# Mutating a nanobody against a Citrobacter DUF2913 family protein

The target is a DUF2913 family protein from Citrobacter.

Target sequence: MTMQNDYFKFTHTIEILRNNGWQNFLLTPEKWRNLHDKIKVRKGNFIFMDDTRLQECFGAQGEIVKPFCIRVYGDVEFAKLTFIKHHLPVEFVKDISNEFHHFQFLTDK

Starting nanobody, numbered sequentially along the chain: DVQLVESGGGLVQPGGSLRLSCAASESISSKSPLAWYRQGPGEQRELVAVIFSNGRINYADSVKGRFTISRDNAKNMVYLLMSNLRPEDTAVYYCNRNVFAPWGQGTQVTVSS

This is the structural model for those sequences.
Amino acid sequence: MTMQNDYFKFTHTIEILRNNGWQNFLLTPEKWRNLHDKIKVRKGNFIFMDDTRLQECFGAQGEIVKPFCIRVYGDVEFAKLTFIKHHLPVEFVKDISNEFHHFQFLTDK
Amino acid sequence: DVQLVESGGGLVQPGGSLRLSCAASESISSKSPLAWYRQGPGEQRELVAVIFSNGRINYADSVKGRFTISRDNAKNMVYLLMSNLRPEDTAVYYCNRNVFAPWGQGTQVTVSS
Repeated sequence: MTMQNDYFKFTHTIEILRNNGWQNFLLTPEKWRNLHDKIKVRKGNFIFMDDTRLQECFGAQGEIVKPFCIRVYGDVEFAKLTFIKHHLPVEFVKDISNEFHHFQFLTDK
Repeated sequence: DVQLVESGGGLVQPGGSLRLSCAASESISSKSPLAWYRQGPGEQRELVAVIFSNGRINYADSVKGRFTISRDNAKNMVYLLMSNLRPEDTAVYYCNRNVFAPWGQGTQVTVSS
């Protein structure tokens, strides 16, 4: 096994979820700020990420260099287990004010 | 949003070579990683290669030593040079700056005698 970097692990995990019926959305900052209103009327499994944060948070070697968050809606336990299985430095926080779970990815140091 | 368009696929014999190209519709940030993915018949899409802003490269184990990714930021191009092709490399190949961005149509590579 070649040591895979965080970028490889992250993208691999996202594709596994997509193949299990998840829809993945990369949002502009405006859409990111306004996200909560749209999700209330939808069924399904969704992952959302701020486009600006994705571009800033992975370094030149694929390591996480800045903490970032994705917002997860749907079968959150399945998503949690999938990220844990791929050994990413992630913490899980439920947003009390809405139905999102926040997956917070930490720096590798 | 930047649109990425793949080209250069085709039919090739085992052991052969192809060079795939990925053209951006607009300037691509030099800080963004760029990657090639592929999806074989009945398979999940997988990351094949990524080139980071400082030129560092990572490959999937299945293609290491046979494929070479490169980028030309001045031309807004990403390339994948595929050598010693095998039937299991048969797939639709996609370039993308991340798995969250919209996928293009891809370019078909078929390795068959």

All structures and outcomes here come from computation, not from experiment.

## Mutant 1: F52L + R56F

Predicted binding strength for F52L + R56F seems lower than for the starting design, which remains the running best. In CDR2, F52 originally rests against target Y7, while R56 only grazes target A60 and Q61. The mutant has no reliable pose, so neither mutation can be singled out.

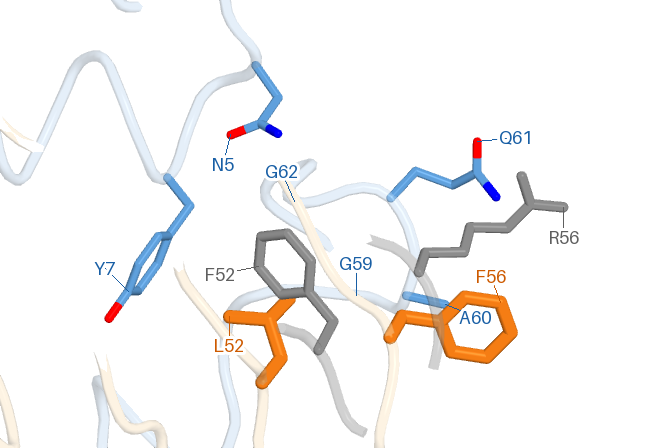
F52L + R56F near target Y7, A60 and Q61, with old side chains gray, new ones orange and target residues blue. Each close-up shows one of several predicted models, with close polar atoms joined by dashes; the text counts only contacts that most of the models share.

## Mutant 2: F100L + A101P

The modelled interface of F100L + A101P is likely worse than that of the running best. In CDR3, F100 lies against target F10, I14, N24, L26, I47 and M49, a mostly hydrophobic pocket; A101 makes no consistent contact. Leucine may fill the pocket poorly, or proline may constrain the loop, but the mutant's pose is too uncertain to tell.

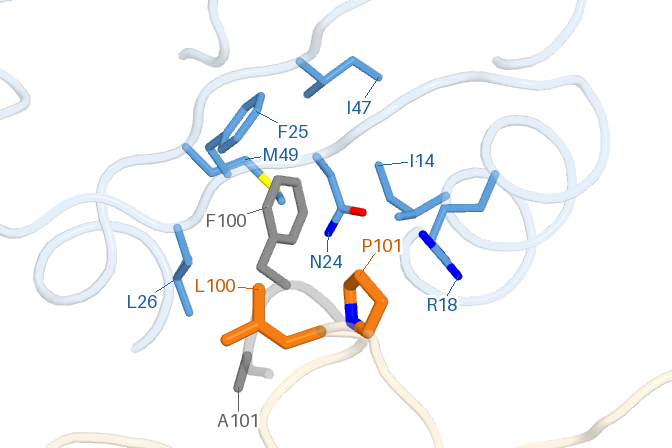
F100L + A101P near target I14, N24, L26, I47 and M49.

## Mutant 3: P33I

Under P33I, predicted affinity goes up. The CDR1 proline hardly reaches target Y7, whereas isoleucine packs against target Y7 and Q55 and makes a backbone hydrogen bond to the latter. Longer reach and a backbone freed from the proline ring may both help. P33I joins the running best.

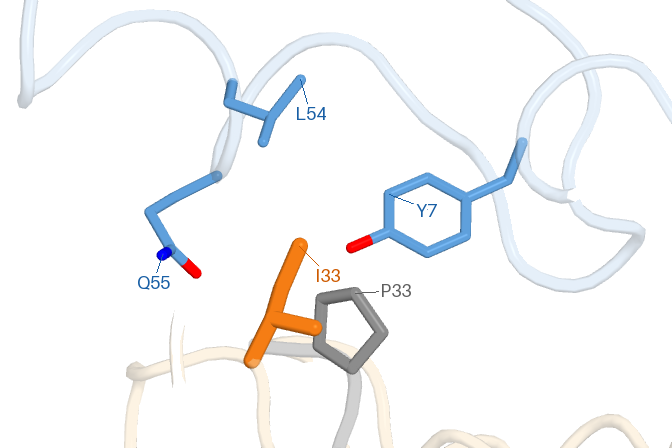
P33I beside target Y7, L54 and Q55.

## Mutant 4: R56N + V99I

R56N + V99I is predicted to bind more strongly than the running best, and both mutations are carried forward. Each keeps its neighbors: target A60 for position 56 in CDR2, and target T11, I14 and E15 for position 99 in CDR3. Framework Q44 trades packing on target N19 for a hydrogen bond to target H12. That may contribute, but the gain cannot be assigned to either mutation.

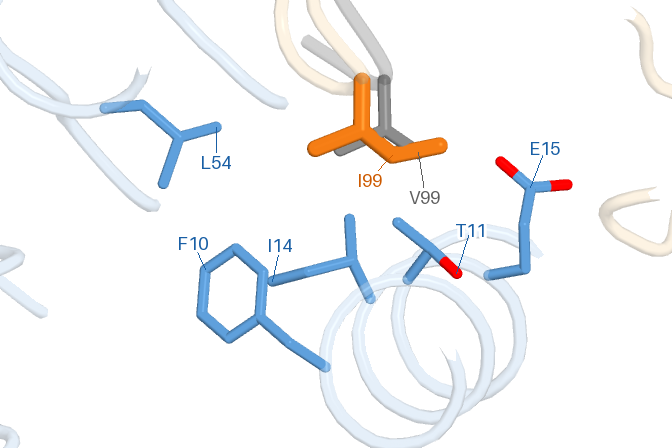
V99I among target F10, T11, I14, E15 and L54.

## Mutant 5: K31S + S32N

For K31S + S32N, the computed interface is likely poorer than that of the running best. Both original CDR1 residues just brush target Q55. S31 still does, while N32 gains hydrogen bonds to target Q55 and the backbone of target F58. Binder Y37 gains one to target Y7, but binder F52 leaves that ring for target G59 and A60. The lost aromatic packing may outweigh the new bonds.

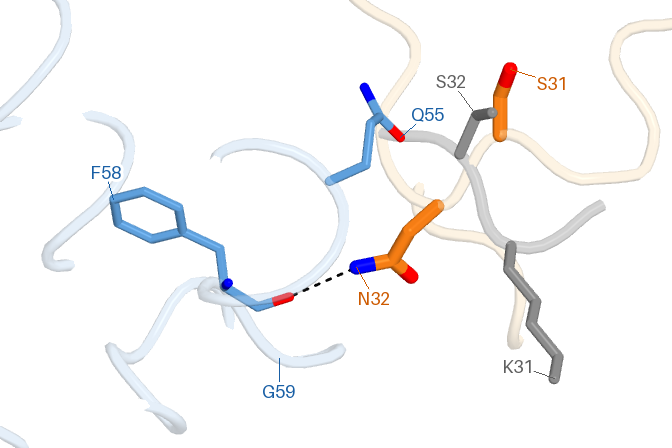
K31S + S32N near target Q55, F58 and G59, with the old binder laid onto the new pose.

## Mutant 6: L34M + Y59I

With L34M + Y59I, expected affinity drops sharply. Position 34 in CDR1 has no lasting target contact with either residue. In CDR2, Y59 makes a backbone hydrogen bond to target Q4, whereas I59 only skims target Q4 and F8. Added packing by binder V50, F52 and N58 apparently fails to compensate, though the contacts hardly explain so large a fall.

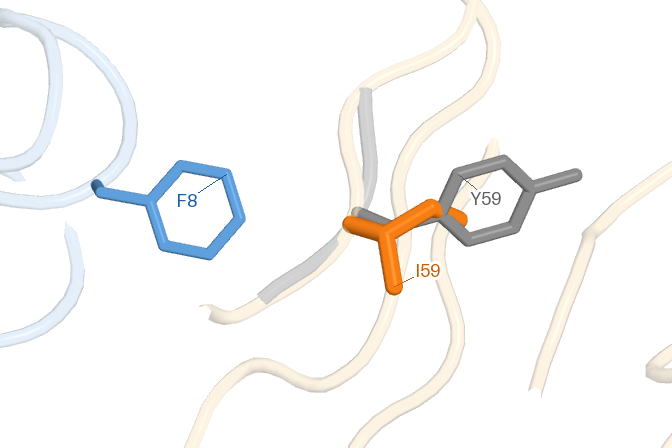
Y59I beside target F8.

## Mutant 7: F52R + Y59W

Predicted binding for F52R + Y59W seems far weaker than for the running best. There, F52 packs against target Y7, F58 and G62, and Y59 bonds to target Q4. A charged arginine plausibly suits that aromatic patch poorly, but with two CDR2 mutations and no dependable pose, the cause stays open.

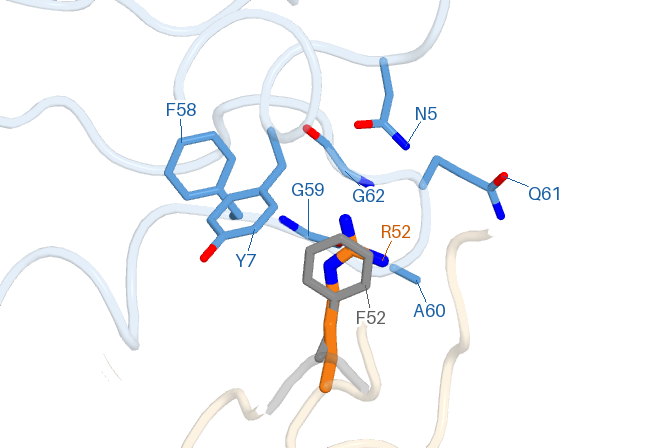
F52R near target Y7, F58 and G62, with the mutant laid onto the earlier design's pose.

## Mutant 8: F52P + F100W

The modelled interface of F52P + F100W is likely much worse than that of the running best. Proline removes the ring that meets target Y7 and F58, and tryptophan may be too large for the pocket around target L26 and M49. No trustworthy pose emerges to separate these possibilities.

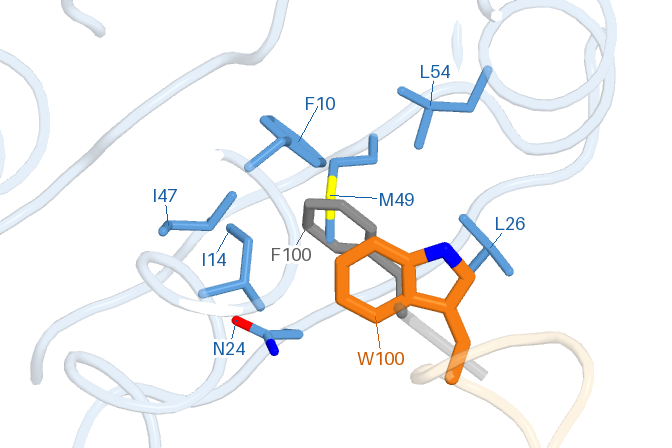
F100W among target F10, I14, L26, I47 and M49.

## Mutant 9: F52L + R97P

Under F52L + R97P, predicted affinity falls steeply. L52 keeps target Y7 but loses target F58 and G62. In CDR3, R97 lightly touches target L26, D51 and Q55, while P97 holds no contact. Binder Q44 also loses its hydrogen bonds to target H12. Reduced packing and a distorted CDR3 could both contribute.

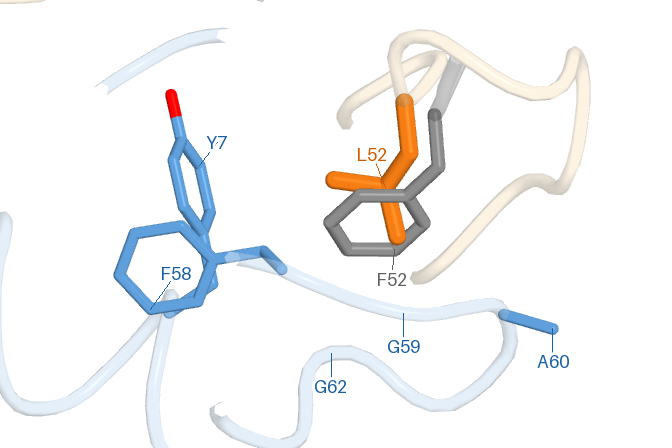
F52L beside target Y7, F58 and G62.

## Mutant 10: N54G + I99V

Computed binding strength for N54G + I99V seems higher than for the running best, so both are kept, restoring the original V99. In CDR2, glycine gives up the contact of N54 with target A60. Valine retains target T11 and I14 and exchanges target E15 for Y7, F10 and L54, while binder A60 gains target F8. These more hydrophobic surroundings may help. Valine lacked them in the starting design, however, so the gain cannot be credited to it alone.

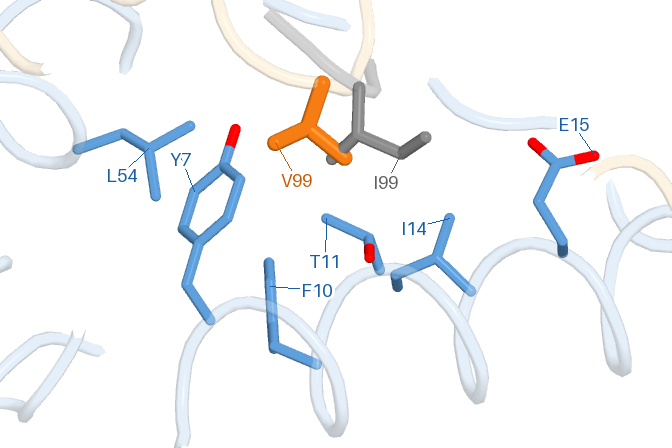
I99V among target Y7, F10, T11, I14, E15 and L54.

## Mutant 11: F100I

For F100I, the predicted interface is likely far worse than that of the running best. F100 contacts target F10, I14, N24, F25, L26, I47 and M49, whereas isoleucine only grazes N24 and L26 among them. Hydrophobicity alone seems insufficient: a short, branched side chain does not reach as far as the ring.

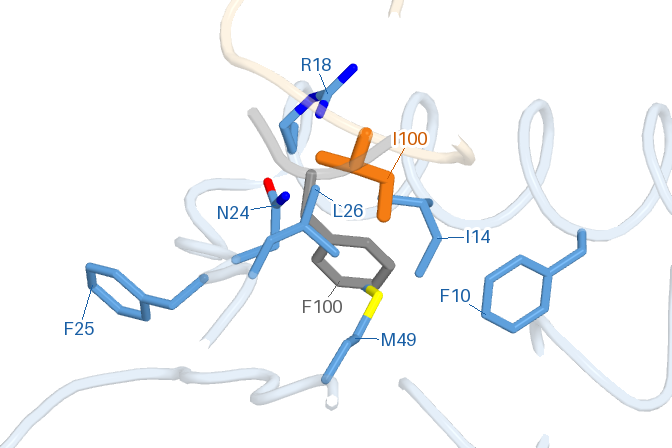
F100I near target F10, I14, N24, F25, L26 and M49.

## Mutant 12: N98L

With N98L, modelled affinity goes down markedly. In CDR3, N98 hydrogen bonds to target D51 and Q55 and packs against target L26 and Q55. Leucine packs against target L26 and L54, but its side chain cannot form hydrogen bonds. Losing the amide probably costs more than the nonpolar contact returns.

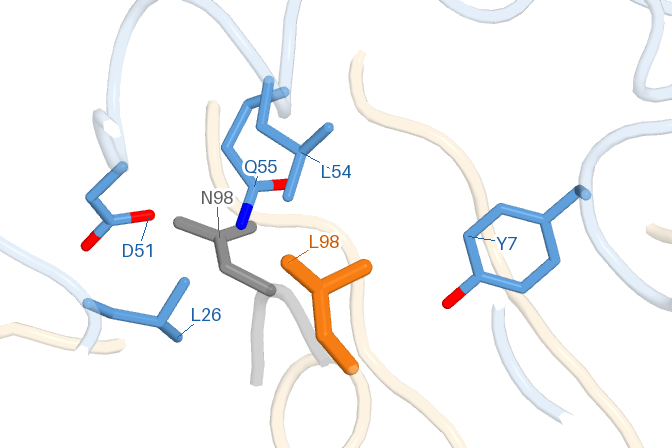
N98L beside target L26, D51, L54 and Q55.

## Mutant 13: K31L

K31L is predicted to bind much more weakly than the running best. Lysine and leucine alike make only glancing contact with target Q55, so the site itself explains little. Elsewhere, binder F52 loses target Y7, F58 and G62, suggesting an indirect effect of CDR1 on how CDR2 sits.

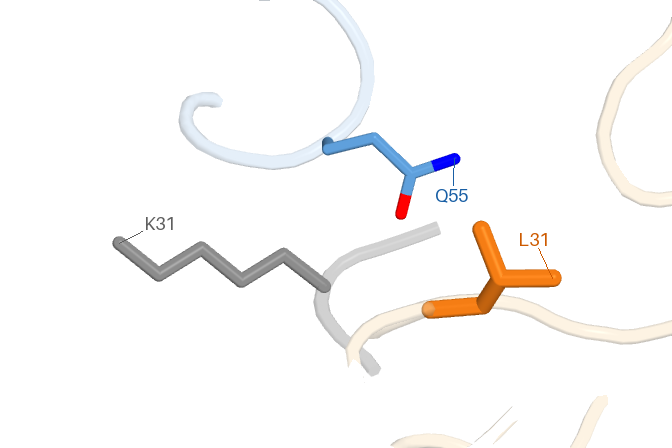
K31L beside target Q55.

## Mutant 14: R97K

The computed interface of R97K is likely much poorer than that of the running best. R97 now forms a salt bridge with target D51, which lysine scarcely reaches. Binder Q44 also loses target H12 and E15. Since the charge is unchanged, arginine's length and broad guanidinium group probably matter.

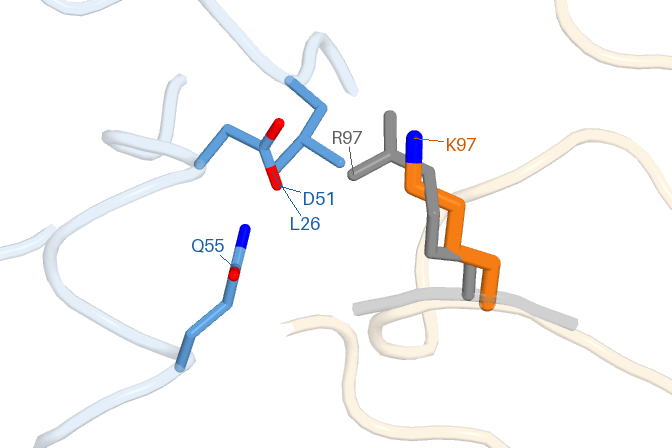
R97K near target L26, D51 and Q55.

## Mutant 15: F100L

Under F100L alone, predicted affinity drops steeply. Leucine keeps target I14 but leaves most of the pocket for target T11 and E15, making backbone hydrogen bonds to target R18 and N24. Binder Q44 again loses target H12. As with isoleucine, the vacated pocket is the likely cost.

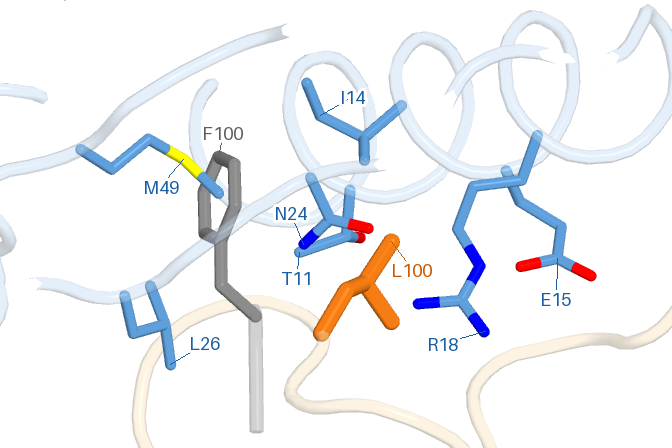
F100L near target T11, I14, E15, R18, N24 and M49.

## Mutant 16: N98S + V99H

Expected binding strength for N98S + V99H seems lower than for the running best. S98 keeps a hydrogen bond to target Q55 but loses target D51 and L26. H99 hydrogen bonds to target E15 and the backbone of target T11, giving up target Y7, F10 and L54. The new polar contacts apparently do not repay the combined losses.

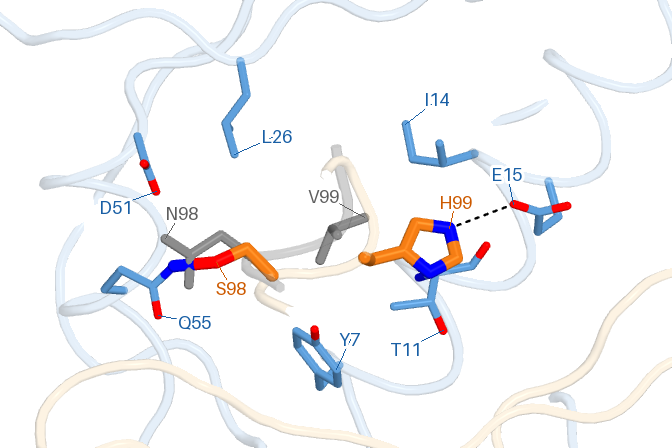
N98S + V99H near target Y7, T11, E15, D51 and Q55.

## Mutant 17: I33Q

The modelled interface of I33Q is likely about equal to that of the running best, which keeps I33. Glutamine loses the packing on target Q55 but still lies against target Y7 and adds a hydrogen bond to it. Reaching that tyrosine may matter more than being nonpolar.

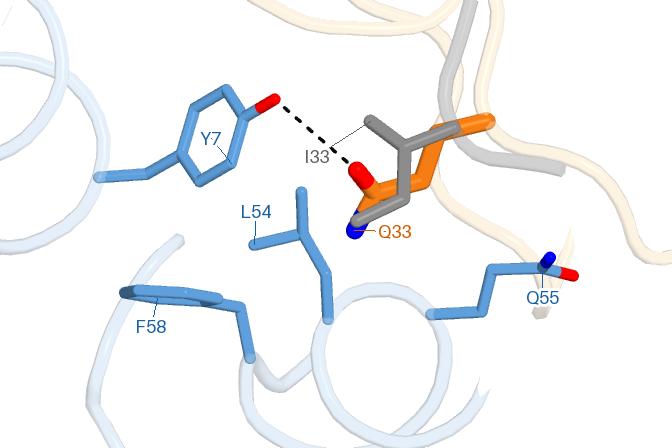
I33Q beside target Y7 and Q55.

## Mutant 18: V99F + F100H

With V99F + F100H, predicted affinity holds roughly steady, and the running best is unchanged. H100 makes no persistent contact. F99, however, keeps target Y7, F10, T11 and L54, reaches target M49 and makes a backbone hydrogen bond to target N24. Its ring seems to take over part of the role of F100.

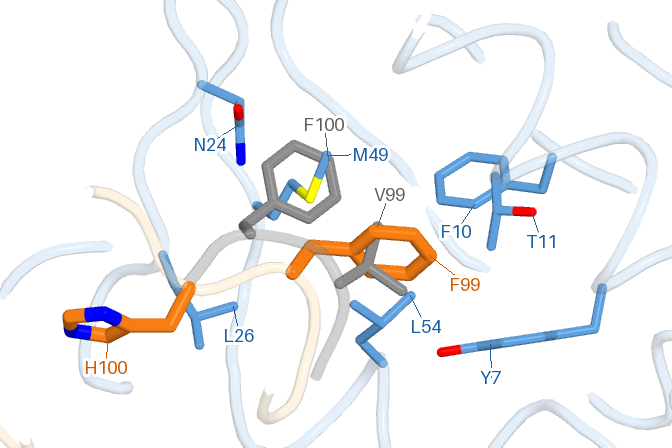
V99F + F100H near target Y7, F10, N24, M49 and L54.

## Mutant 19: V50T + N56Y

Predicted binding for V50T + N56Y seems far weaker than for the running best. In CDR2, V50 sits against target Y7 and N56 against target A60. Threonine adds a hydroxyl to a nonpolar contact and tyrosine adds bulk, but without a credible pose neither explanation can be confirmed.

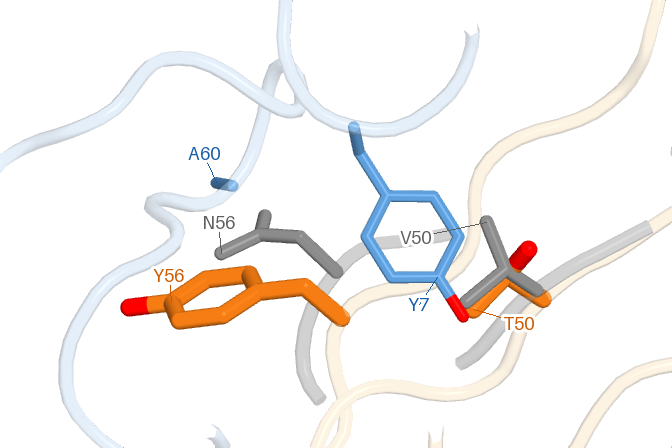
V50T + N56Y near target Y7 and A60.

## The resulting design

The best design overall is mutant 10, which differs from the start by P33I + N54G + R56N. It is predicted to bind far better than the starting nanobody, and its interface is modelled with confidence.

Final sequence: DVQLVESGGGLVQPGGSLRLSCAASESISSKSILAWYRQGPGEQRELVAVIFSGGNINYADSVKGRFTISRDNAKNMVYLLMSNLRPEDTAVYYCNRNVFAPWGQGTQVTVSS

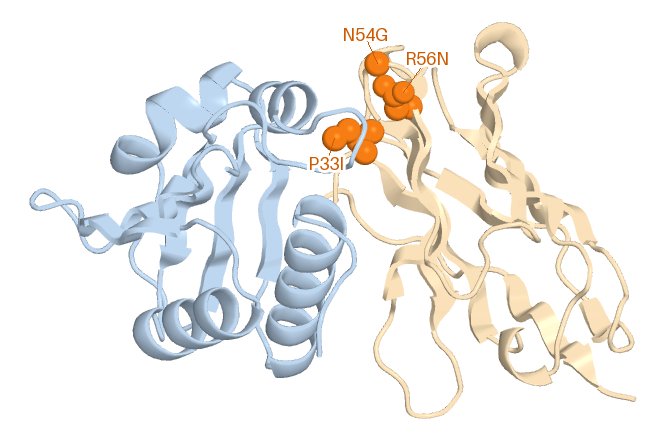
The final complex, with the target pale blue, the binder pale orange and side chains that differ from the start as orange spheres.

## What the target wants from a binder

The predictions favor an aromatic ring from CDR3 in the pocket around target F10, I14, L26 and M49. Binder F100 supplies it, with V99 packing alongside, although phenylalanine at 99 can apparently compensate when 100 is histidine. Leucine and isoleucine at 100 are best avoided.

Next to this pocket, the predictions favor specific polar partners: binder R97 for target D51, and binder N98 for target D51 and Q55. Lysine at 97 and leucine at 98 are both poor substitutes.

Target Y7 is the other focus, enclosed by binder I33, L47, V50, F52 and V99. Position 33 accepts isoleucine or glutamine, both of which reach it. Every mutant replacing F52 fares worse, though each carries a second mutation. Binder Q44, bonded to target H12, and Y59, bonded to target Q4, extend the interface.

Overall, the predictions favor preserving this aromatic packing over adding hydrogen bonds at its expense. They also call for care at the margins, where even the lightly touching binder K31 does not tolerate leucine.